Mutating a minibinder against a phage tail fibre domain protein

The target was a bacterial phage tail fibre protein N-terminal domain-containing protein.

Target sequence: MSKSIVTTIGIRKMLEARAGIAPLPCITGFAFGDGAVSDGIIRMPDPDEPYLRNELYRQKIDGFQIMSDTCIRYTCTLAKGTLKGIQINEMALYDADGDLVAIKSFMDKGKDEDIEMAFEIDDIFYKEGSVDG

Starting binder: DEEDEEDEDAPYRLRVRIRMRNDERDREYDLEINENNDDEYEALYREFLAGGASSPRIRVRDR

Computed backbone of the complex, before any changes:
């Protein structure tokens, strides 16, 4: 069972862009939350919700790097004072429209006021061959 | 018709890697988040918070 998903609106936007209906908005940043773990159990991301289960914070990416034909790495650094005292357990990529397009849930990762946390986040589509048109 | 798929082989994956840094210590931890290493992450995080006493068991990112 996958812990990472593309949201329904993310899928629609990709399909619409391929069809020439509208351009695909760029990834702008990351959303962070602490609502994905209940009683030690990770809840699967909900592909249809416009926010994380308990979304607390959004921050723009520092930048990105192309890692391969199927993977782009985004970086985002949470400063020492940001989200202090929070148990981060859900994250999402959001685009320039403010829509969540991909979500991951995971076990709690504590953020302390004395700690800078840099996230390197790989946006990965399947690694096997694709069908050429 | 249901297919058996492993999470590692899913058609989409958001892979998260965390680097932690504290100005009082010139030390970084670099660990990919997955369901198999939560205990390792927690141990490293707690040792990191304990004020930077060196531990031979702390694994740091290779440079």
């Amino acid at each position: 069972m996958s812990k990472s998903i593309v949201t329904t609106i993310g899928i629609r936007k990709m399909l619409e862009a391929r069809a020439g209906i509208a351009p695909l908005p760029c990834i702008t940043g990351f959303a962070f939350g602490d609502g994905a773990v209940s009683d030690g159990i990770i809840r699967m991301p909900d592909p249809d919700e416009p926010y994380l289960r308990n979304e607390l914070y959004r921050q723009k990416i520092d930048g990105f790097q192309i890692m391969s034909d199927t993977c782009i790495r985004y970086t985002c650094t949470l400063a020492k004072g940001t989200l202090k005292g929070i148990q981060i357990n859900e994250m999402a990529l959001y685009d320039a429209d403010g829509d969540l397009v991909a979500i991951k849930s995971f076990m709690d990762k504590g953020k302390d006021e004395d700690i800078e946390m840099a996230f390197e986040i790989d946006d990965i589509f399947y690694k096997e061959g694709s069908v050429d048109g | 018709d249901e297919e058996d798929e492993e999470d590692e082989d899913a058609p989409y994956r958001l892979r998260v890697r965390i680097r932690m840094r504290n100005d009082e210590r010139d030390r970084e931890y670099d660990l990919e988040i997955n369901e198999n290493n939560d205990d390792e992450y927690e141990a490293l995080y707690r040792e990191f918070l304990a004020g930077g006493a060196s531990s031979p068991r702390i694994r740091v990112r290779d440079r």

All structures and binding outcomes here were computed, not measured.

Trial 1 made R15Y and V16A in the binder, which left its predicted hold on the target looser. In the binder's first strand, Arg15 had formed a salt bridge and backbone hydrogen bonding with target Asp122 and rested against target Ile124, while Val16 lay against target Lys104. Tyrosine cannot supply that charge, and alanine offers less surface than valine. Either could have mattered, but the mutant could not be placed reliably on the target. The starting binder remained the parent sequence.

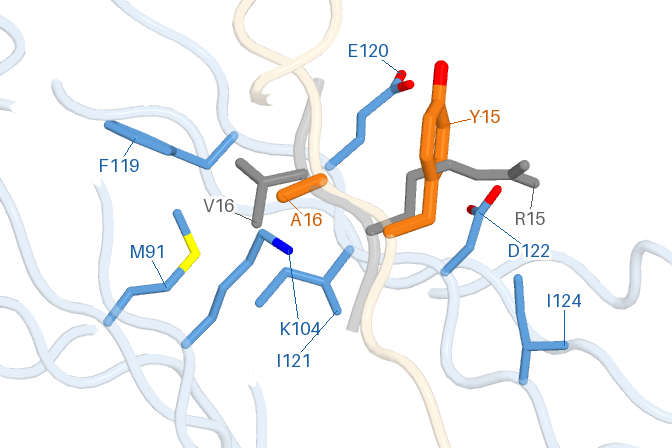
R15Y and V16A near target Lys104, Asp122 and Ile124, with old side chains in gray, new ones in orange and target residues in blue. Here and below, any dashes link polar atoms that lie close in one sampled model; a bond that most other predictions lack is treated as absent in the text.

Trial 2 combined V16L, M20L and N22K, and the takeaway was that predicted binding improved. Binder Leu16 kept the contact with target Lys104 and also reached Phe106, Phe119 and Ile121, a hydrophobic patch suited to a longer aliphatic side chain. Further along the strand, binder Leu20 stayed on target Met117 but gave up Ile115, which binder Lys22 picked up. Binder Glu35 also gained a salt bridge to target Lys104. No single mutation could be credited, and all three entered the parent sequence.

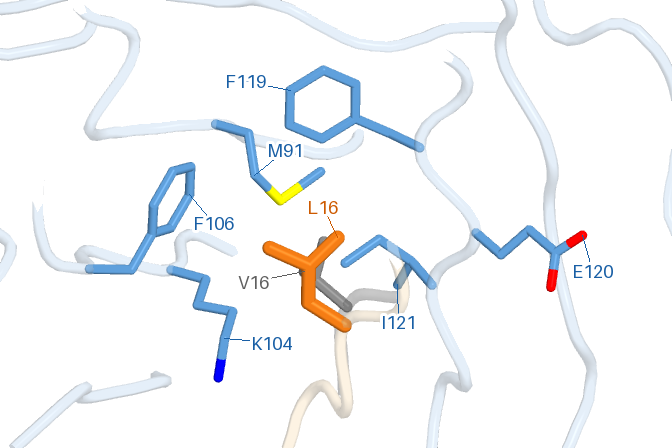
V16L with target Lys104, Phe106, Phe119 and Ile121.

Trial 3 tested R13F and F48W, whose effect on predicted binding was negative. Binder Phe13 met target Ile124 just as the arginine had, and Trp48 in the binder's helix leaned on target Ile115, which the phenylalanine had only grazed. Elsewhere, binder Asp23 lost its salt bridge to target Lys80, and binder Arg15 its packing against target Asp122. The added aromatic bulk apparently did not make up for these losses, and neither mutation was kept.

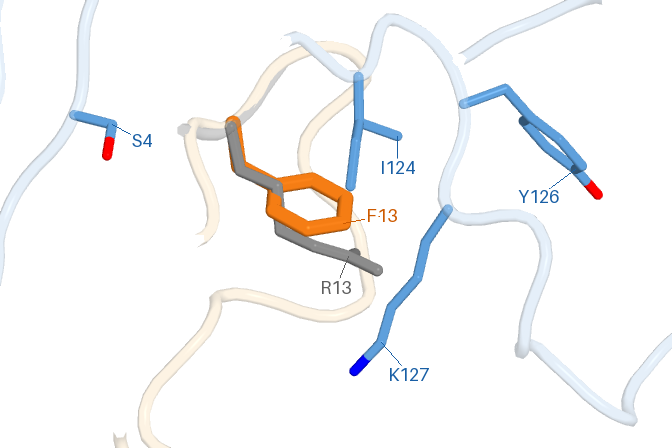
R13F beside target Ile124 and Tyr126.

Trial 4 checked L14T, I18F and D38K in silico, and they looked like a large downgrade. Binder Leu14 had nestled among target Ala102, Ile103, Lys104 and Ile121, binder Ile18 against target Lys109 and Phe119, and binder Asp38 in a salt bridge with that same Lys109. No trustworthy complex emerged for the mutant. Plausibly, threonine underfilled a greasy site, phenylalanine crowded its neighbours, or lysine turned attraction into repulsion. The set was discarded.

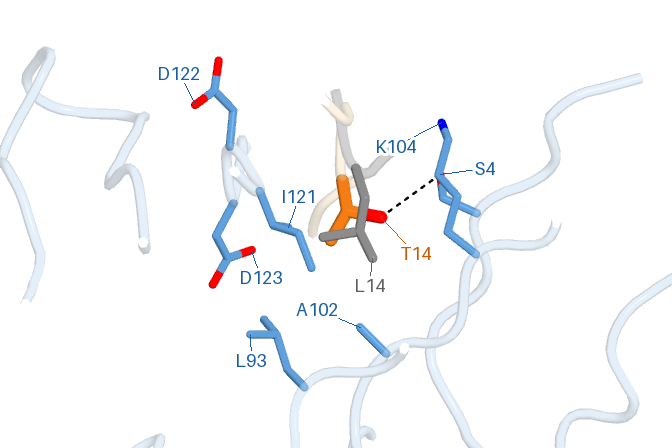
L14T among target Ser4, Ala102, Lys104 and Ile121.

Trial 5, L16V with Y41F, was flagged as a possible no-op for predicted affinity. Back to valine, binder position 16 touched target Met91 and Lys104 but no longer Phe106, Phe119 or Ile121. In the binder's helix, Phe41 lost the tyrosine's contact with target Lys109, and Asp38 lost its salt bridge to that lysine. The contacts did not explain why this cost so little, and the result cautioned against crediting Leu16 alone for trial 2. The parent sequence stayed as it was.

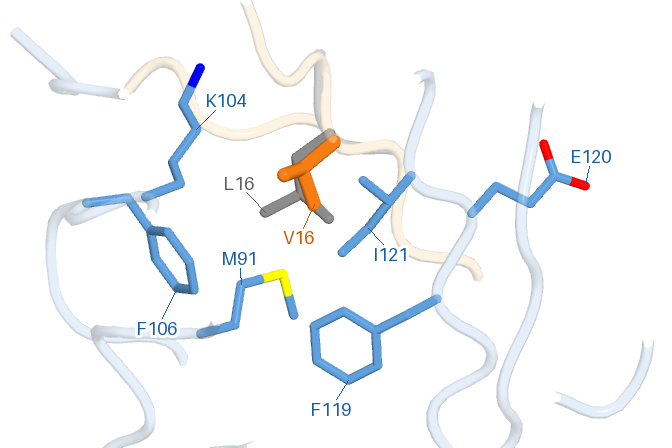
L16V with target Met91, Lys104, Phe106 and Phe119.

With E8P and N34T introduced in trial 6, predicted affinity rose. Both sat in binder loops, with no lasting target contact before or after. The new packing appeared elsewhere, as binder Ile18, Leu20 and Ile33 met target Met117, Ile115 and Lys109, respectively. Proline may have restrained the acidic N-terminal loop, but no direct contact accounted for the gain. Both mutations were carried forward.

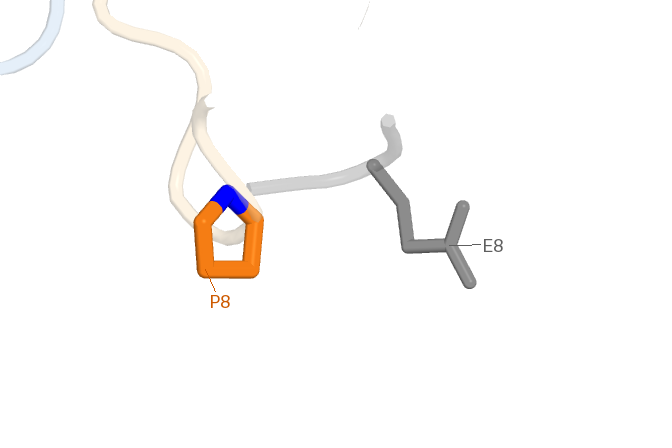
E8P, with the old binder laid onto the new pose and no target residue close enough to draw.

Trial 7 made R13S and L14V, leaving the modelled grip looser than that of the parent sequence. Binder Ser13 kept its backbone pairing with target Ile124 and added contact with Tyr126. Binder Val14 still touched target Lys104 and Ile121, but lost Ser4, Ala102, Ile103 and Asp123, suggesting that valine was too short for this site. The salt bridge from binder Arg15 to target Asp122 also went. The pair was dropped.

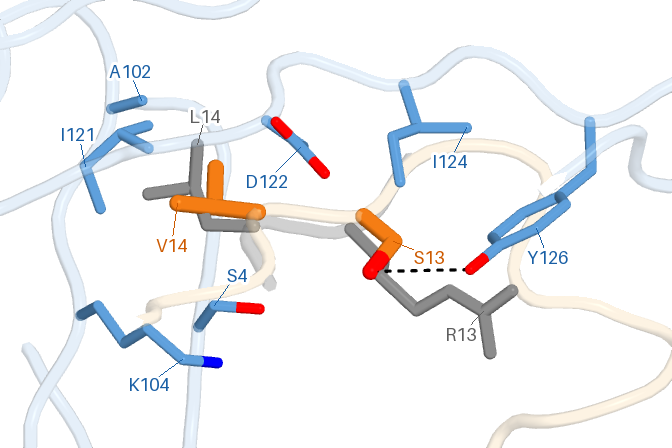
L14V and R13S near target Ser4, Ala102, Ile121 and Tyr126.

For trial 8, with R13L, L14H and R21K, the takeaway was that predicted binding deteriorated. Binder His14 hydrogen bonded to target Ser4, but its packing shrank to target Ala102 and Ile121, as might be expected of a polar ring replacing leucine. Binder Leu13 added packing on target Ile124, while binder Lys21 touched target Glu116 without the arginine's salt bridge. Binder Tyr12 also lost target Ile5, Ala102 and its hydrogen bond to Asp123. None of the three was retained.

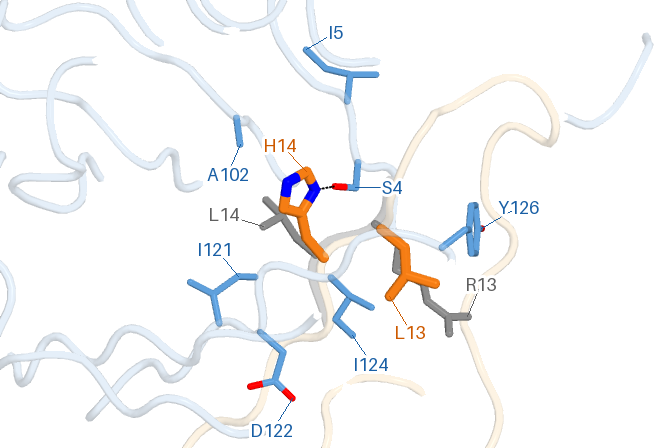
L14H and R13L near target Ser4, Ala102, Ile121 and Ile124.

Trial 9 brought in D9L, K22E and F48I, and the computed effect on binding was strongly negative. Binder Leu9 removed a like-charge approach to target Glu128 but found no contact of its own. Binder Ile48 only brushed target Ile115, where the phenylalanine had packed properly. Binder Lys22 had been just within reach of target Asp114, so a glutamate there may have been repelled by that acidic loop. The links from binder Glu35 to target Lys104 and from binder Tyr41 to target Gly110 also broke. The parent sequence stood.

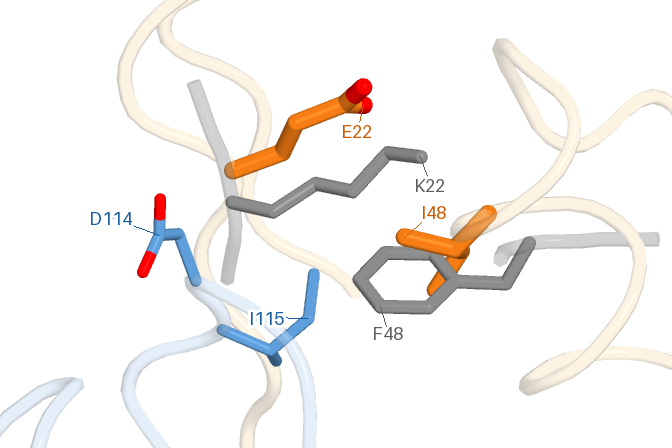
F48I and K22E with target Asp114 and Ile115.

Trial 10 put L16A and K22R through the calculation, and they looked like a major downgrade. Binder Ala16 retained only target Lys104, leaving Phe106, Phe119 and Ile121 out of reach. Binder Arg22 kept the positive charge and settled against target Asp114, while binder Leu49 came off target Asp112. Lost hydrophobic packing seemed the likelier cause, in line with trial 1, although alanine was never tested alone. Both were rejected.

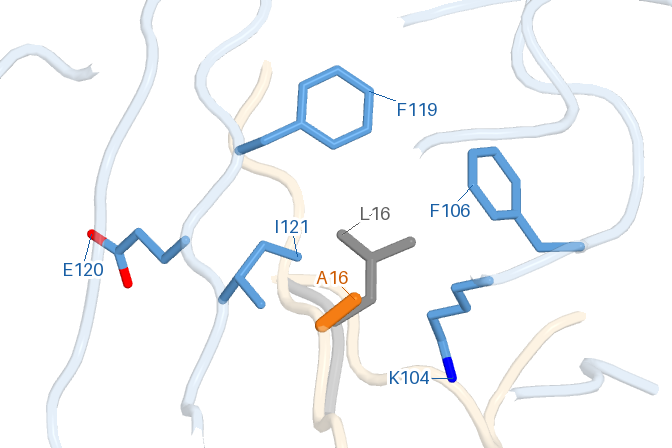
L16A facing target Lys104, Phe106, Phe119 and Ile121.

Trial 11, D1S with R25G, was flagged as a possible gain in predicted affinity. Neither binder loop position had a persistent target contact in either form, and the only addition was binder Tyr45 packing against target Asp112. Serine trimmed the negative charge of the N-terminus and glycine can ease a tight turn, but the contacts left the result largely unexplained. Both joined the parent sequence.

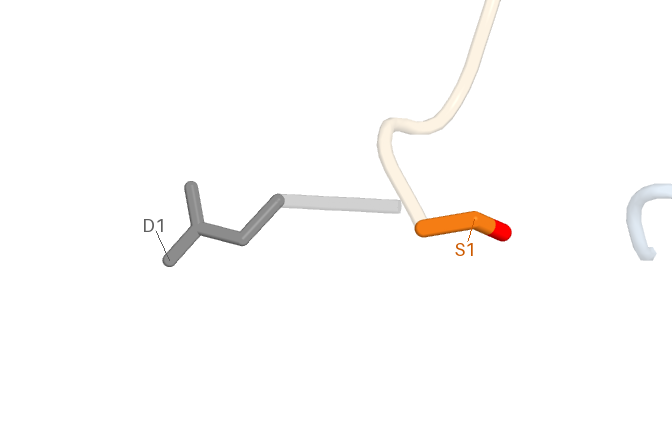
D1S, with the old binder superimposed on the new pose and no target residue near enough to show.

With E6Q and E35D in place for trial 12, computed affinity fell. Binder Glu6 had skimmed target Ser2, Lys3 and Ser4, whereas glutamine made no regular contact. Binder Asp35 preserved the salt bridge to target Lys104, but binder Tyr45 lost its packing on target Asp112. A negative charge near the target's N-terminus may have been useful, though the shorter acid at position 35 could also have contributed. Neither was adopted.

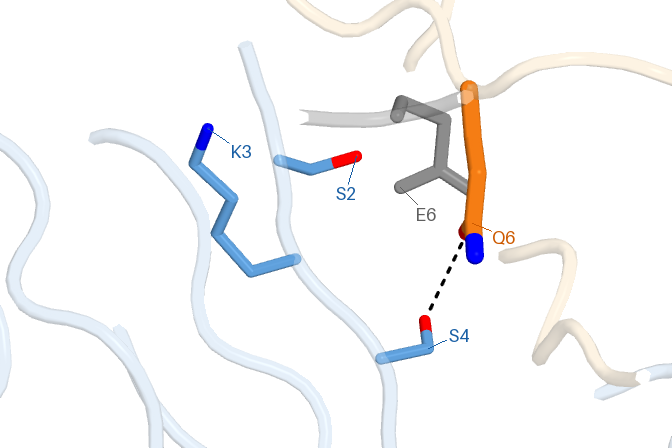
E6Q beside target Ser2, Lys3 and Ser4.

Trial 13 made E6D, R19Y and L49F, which loosened the predicted hold. Binder Tyr19 kept its backbone pairing with target Ala118 but traded a salt bridge to target Glu120 for simple packing, and binder Arg17 lost its own bridge to that glutamate. Leaving this acid without its positive partners was a plausible cost. Binder Asp6 fell out of touch with the target's N-terminus, and binder Phe49 exchanged target Asp112 for a glancing contact with Ile115. The parent sequence was unchanged.

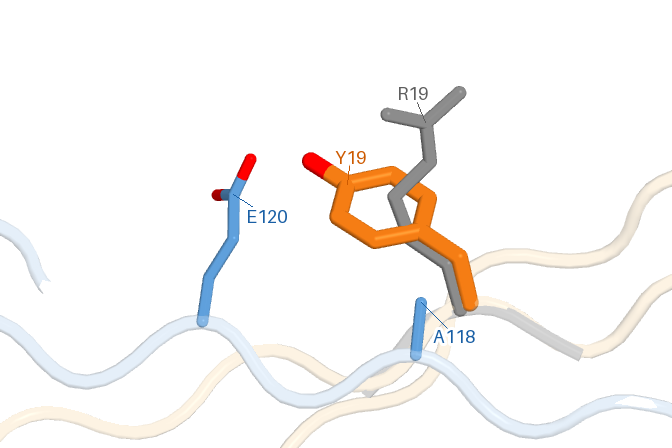
R19Y with target Ala118 and Glu120.

Trial 14 combined E5H, R17H and E35Y, and the takeaway was a sharp deterioration in predicted binding. Binder His17 kept the backbone pairing and hydrogen bonded to target Asp122, but lacked the arginine's salt bridge and packing with target Glu120. Binder Tyr35 lost the salt bridge to target Lys104, and binder His5 had only faint contact with target Met1, where the glutamate had packed. Mostly neutral rings were probably poor substitutes for these charges, and the set was abandoned.

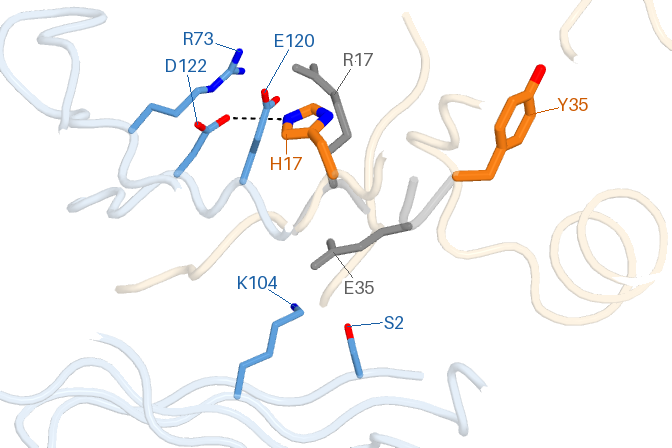
R17H and E35Y near target Arg73, Lys104, Glu120 and Asp122.

Trial 15 tested E42P and D62P, and their effect on modelled binding was positive. Position 42 in the binder's helix and position 62 in its third strand had no settled target contact before or after. Binder Arg13 regained packing on target Ile124, while binder Ile18 and Leu20 lost target Met117. These shifts offered no clear explanation. Proline often disrupts helices and strands, so any benefit was probably specific to this backbone. Both were kept.

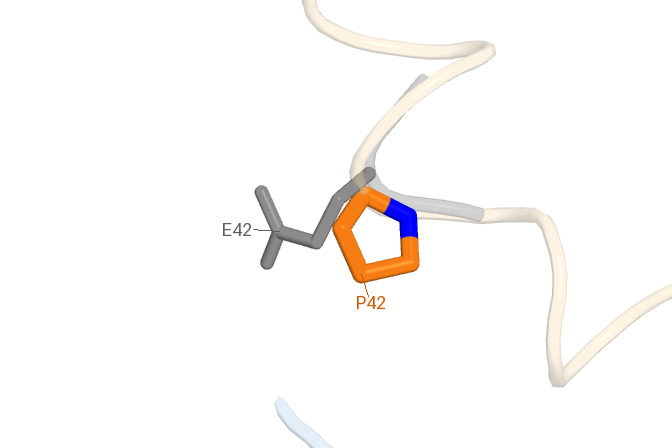
E42P, with no target residue close enough to be drawn.

Trial 16 checked D9N and Y41F in silico, and they looked like a downgrade. Binder Asn9 gained contact with target Tyr126. Binder Phe41 still lay against target Lys109 but, lacking the hydroxyl, could not hydrogen bond to the backbone of target Gly110. Binder Tyr45 also lost packing on target Asp112, although binder Ile18 and Leu20 recovered target Met117. The parent sequence in trial 5 had not shown the Gly110 bond, which might explain why Y41F was tolerated then. Neither mutation was carried forward.

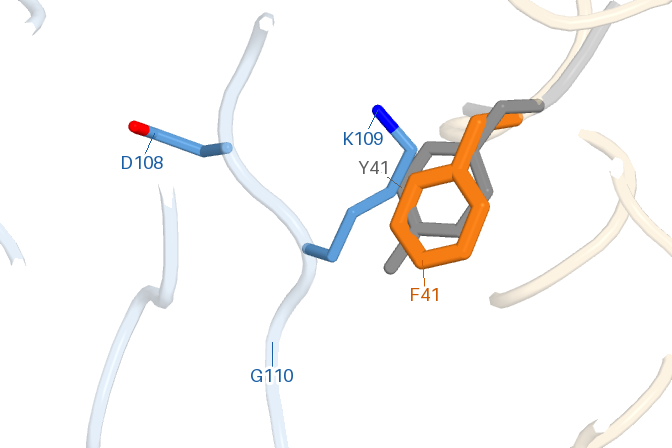
Y41F beside target Asp108, Lys109 and Gly110.

The best design came from trial 15 and carried D1S, E8P, V16L, M20L, N22K, R25G, N34T, E42P and D62P. It was predicted to bind far better than the starting binder, with a confidently modelled interface.

Final binder: SEEDEEDPDAPYRLRLRIRLRKDEGDREYDLEITENNDDEYPALYREFLAGGASSPRIRVRPR

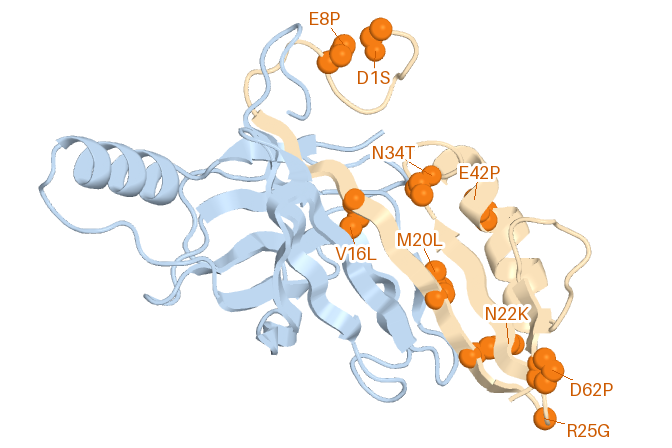
The whole final complex, with the target in pale blue, the binder in pale orange and side chains that differ from the start as orange spheres.

Overall, the predictions favored a binder strand that paired with the target's backbone, running from binder Pro11 opposite target Tyr126 to binder Arg21 opposite target Glu116. One face of that strand was hydrophobic, made of Tyr12, Leu14, Leu16, Ile18 and Leu20. Every set that replaced Leu14 fared worse, while position 16 accepted leucine or valine but did poorly in both sets containing alanine. The other face favored arginines, with binder Arg15, Arg17 and Arg21 meeting target Asp122, Glu120 and Glu116.

Around the strand, the favored design placed binder Lys22 by the target's acidic Asp112 to Asp114 loop, and binder acids opposite target Lys80, Lys104 and Lys109. Its helix offered Tyr41 and Tyr45 to the backbone of target Gly110, and Phe48 to target Ile115. Some predicted gains also came from positions outside the interface. Because the mutations came in groups, each preference remained an inference, but the predictions argued against shrinking the central hydrophobic side chains too far, swapping salt-bridging residues for aromatic ones, and placing like charges against the target's Lys109 or its acidic loop.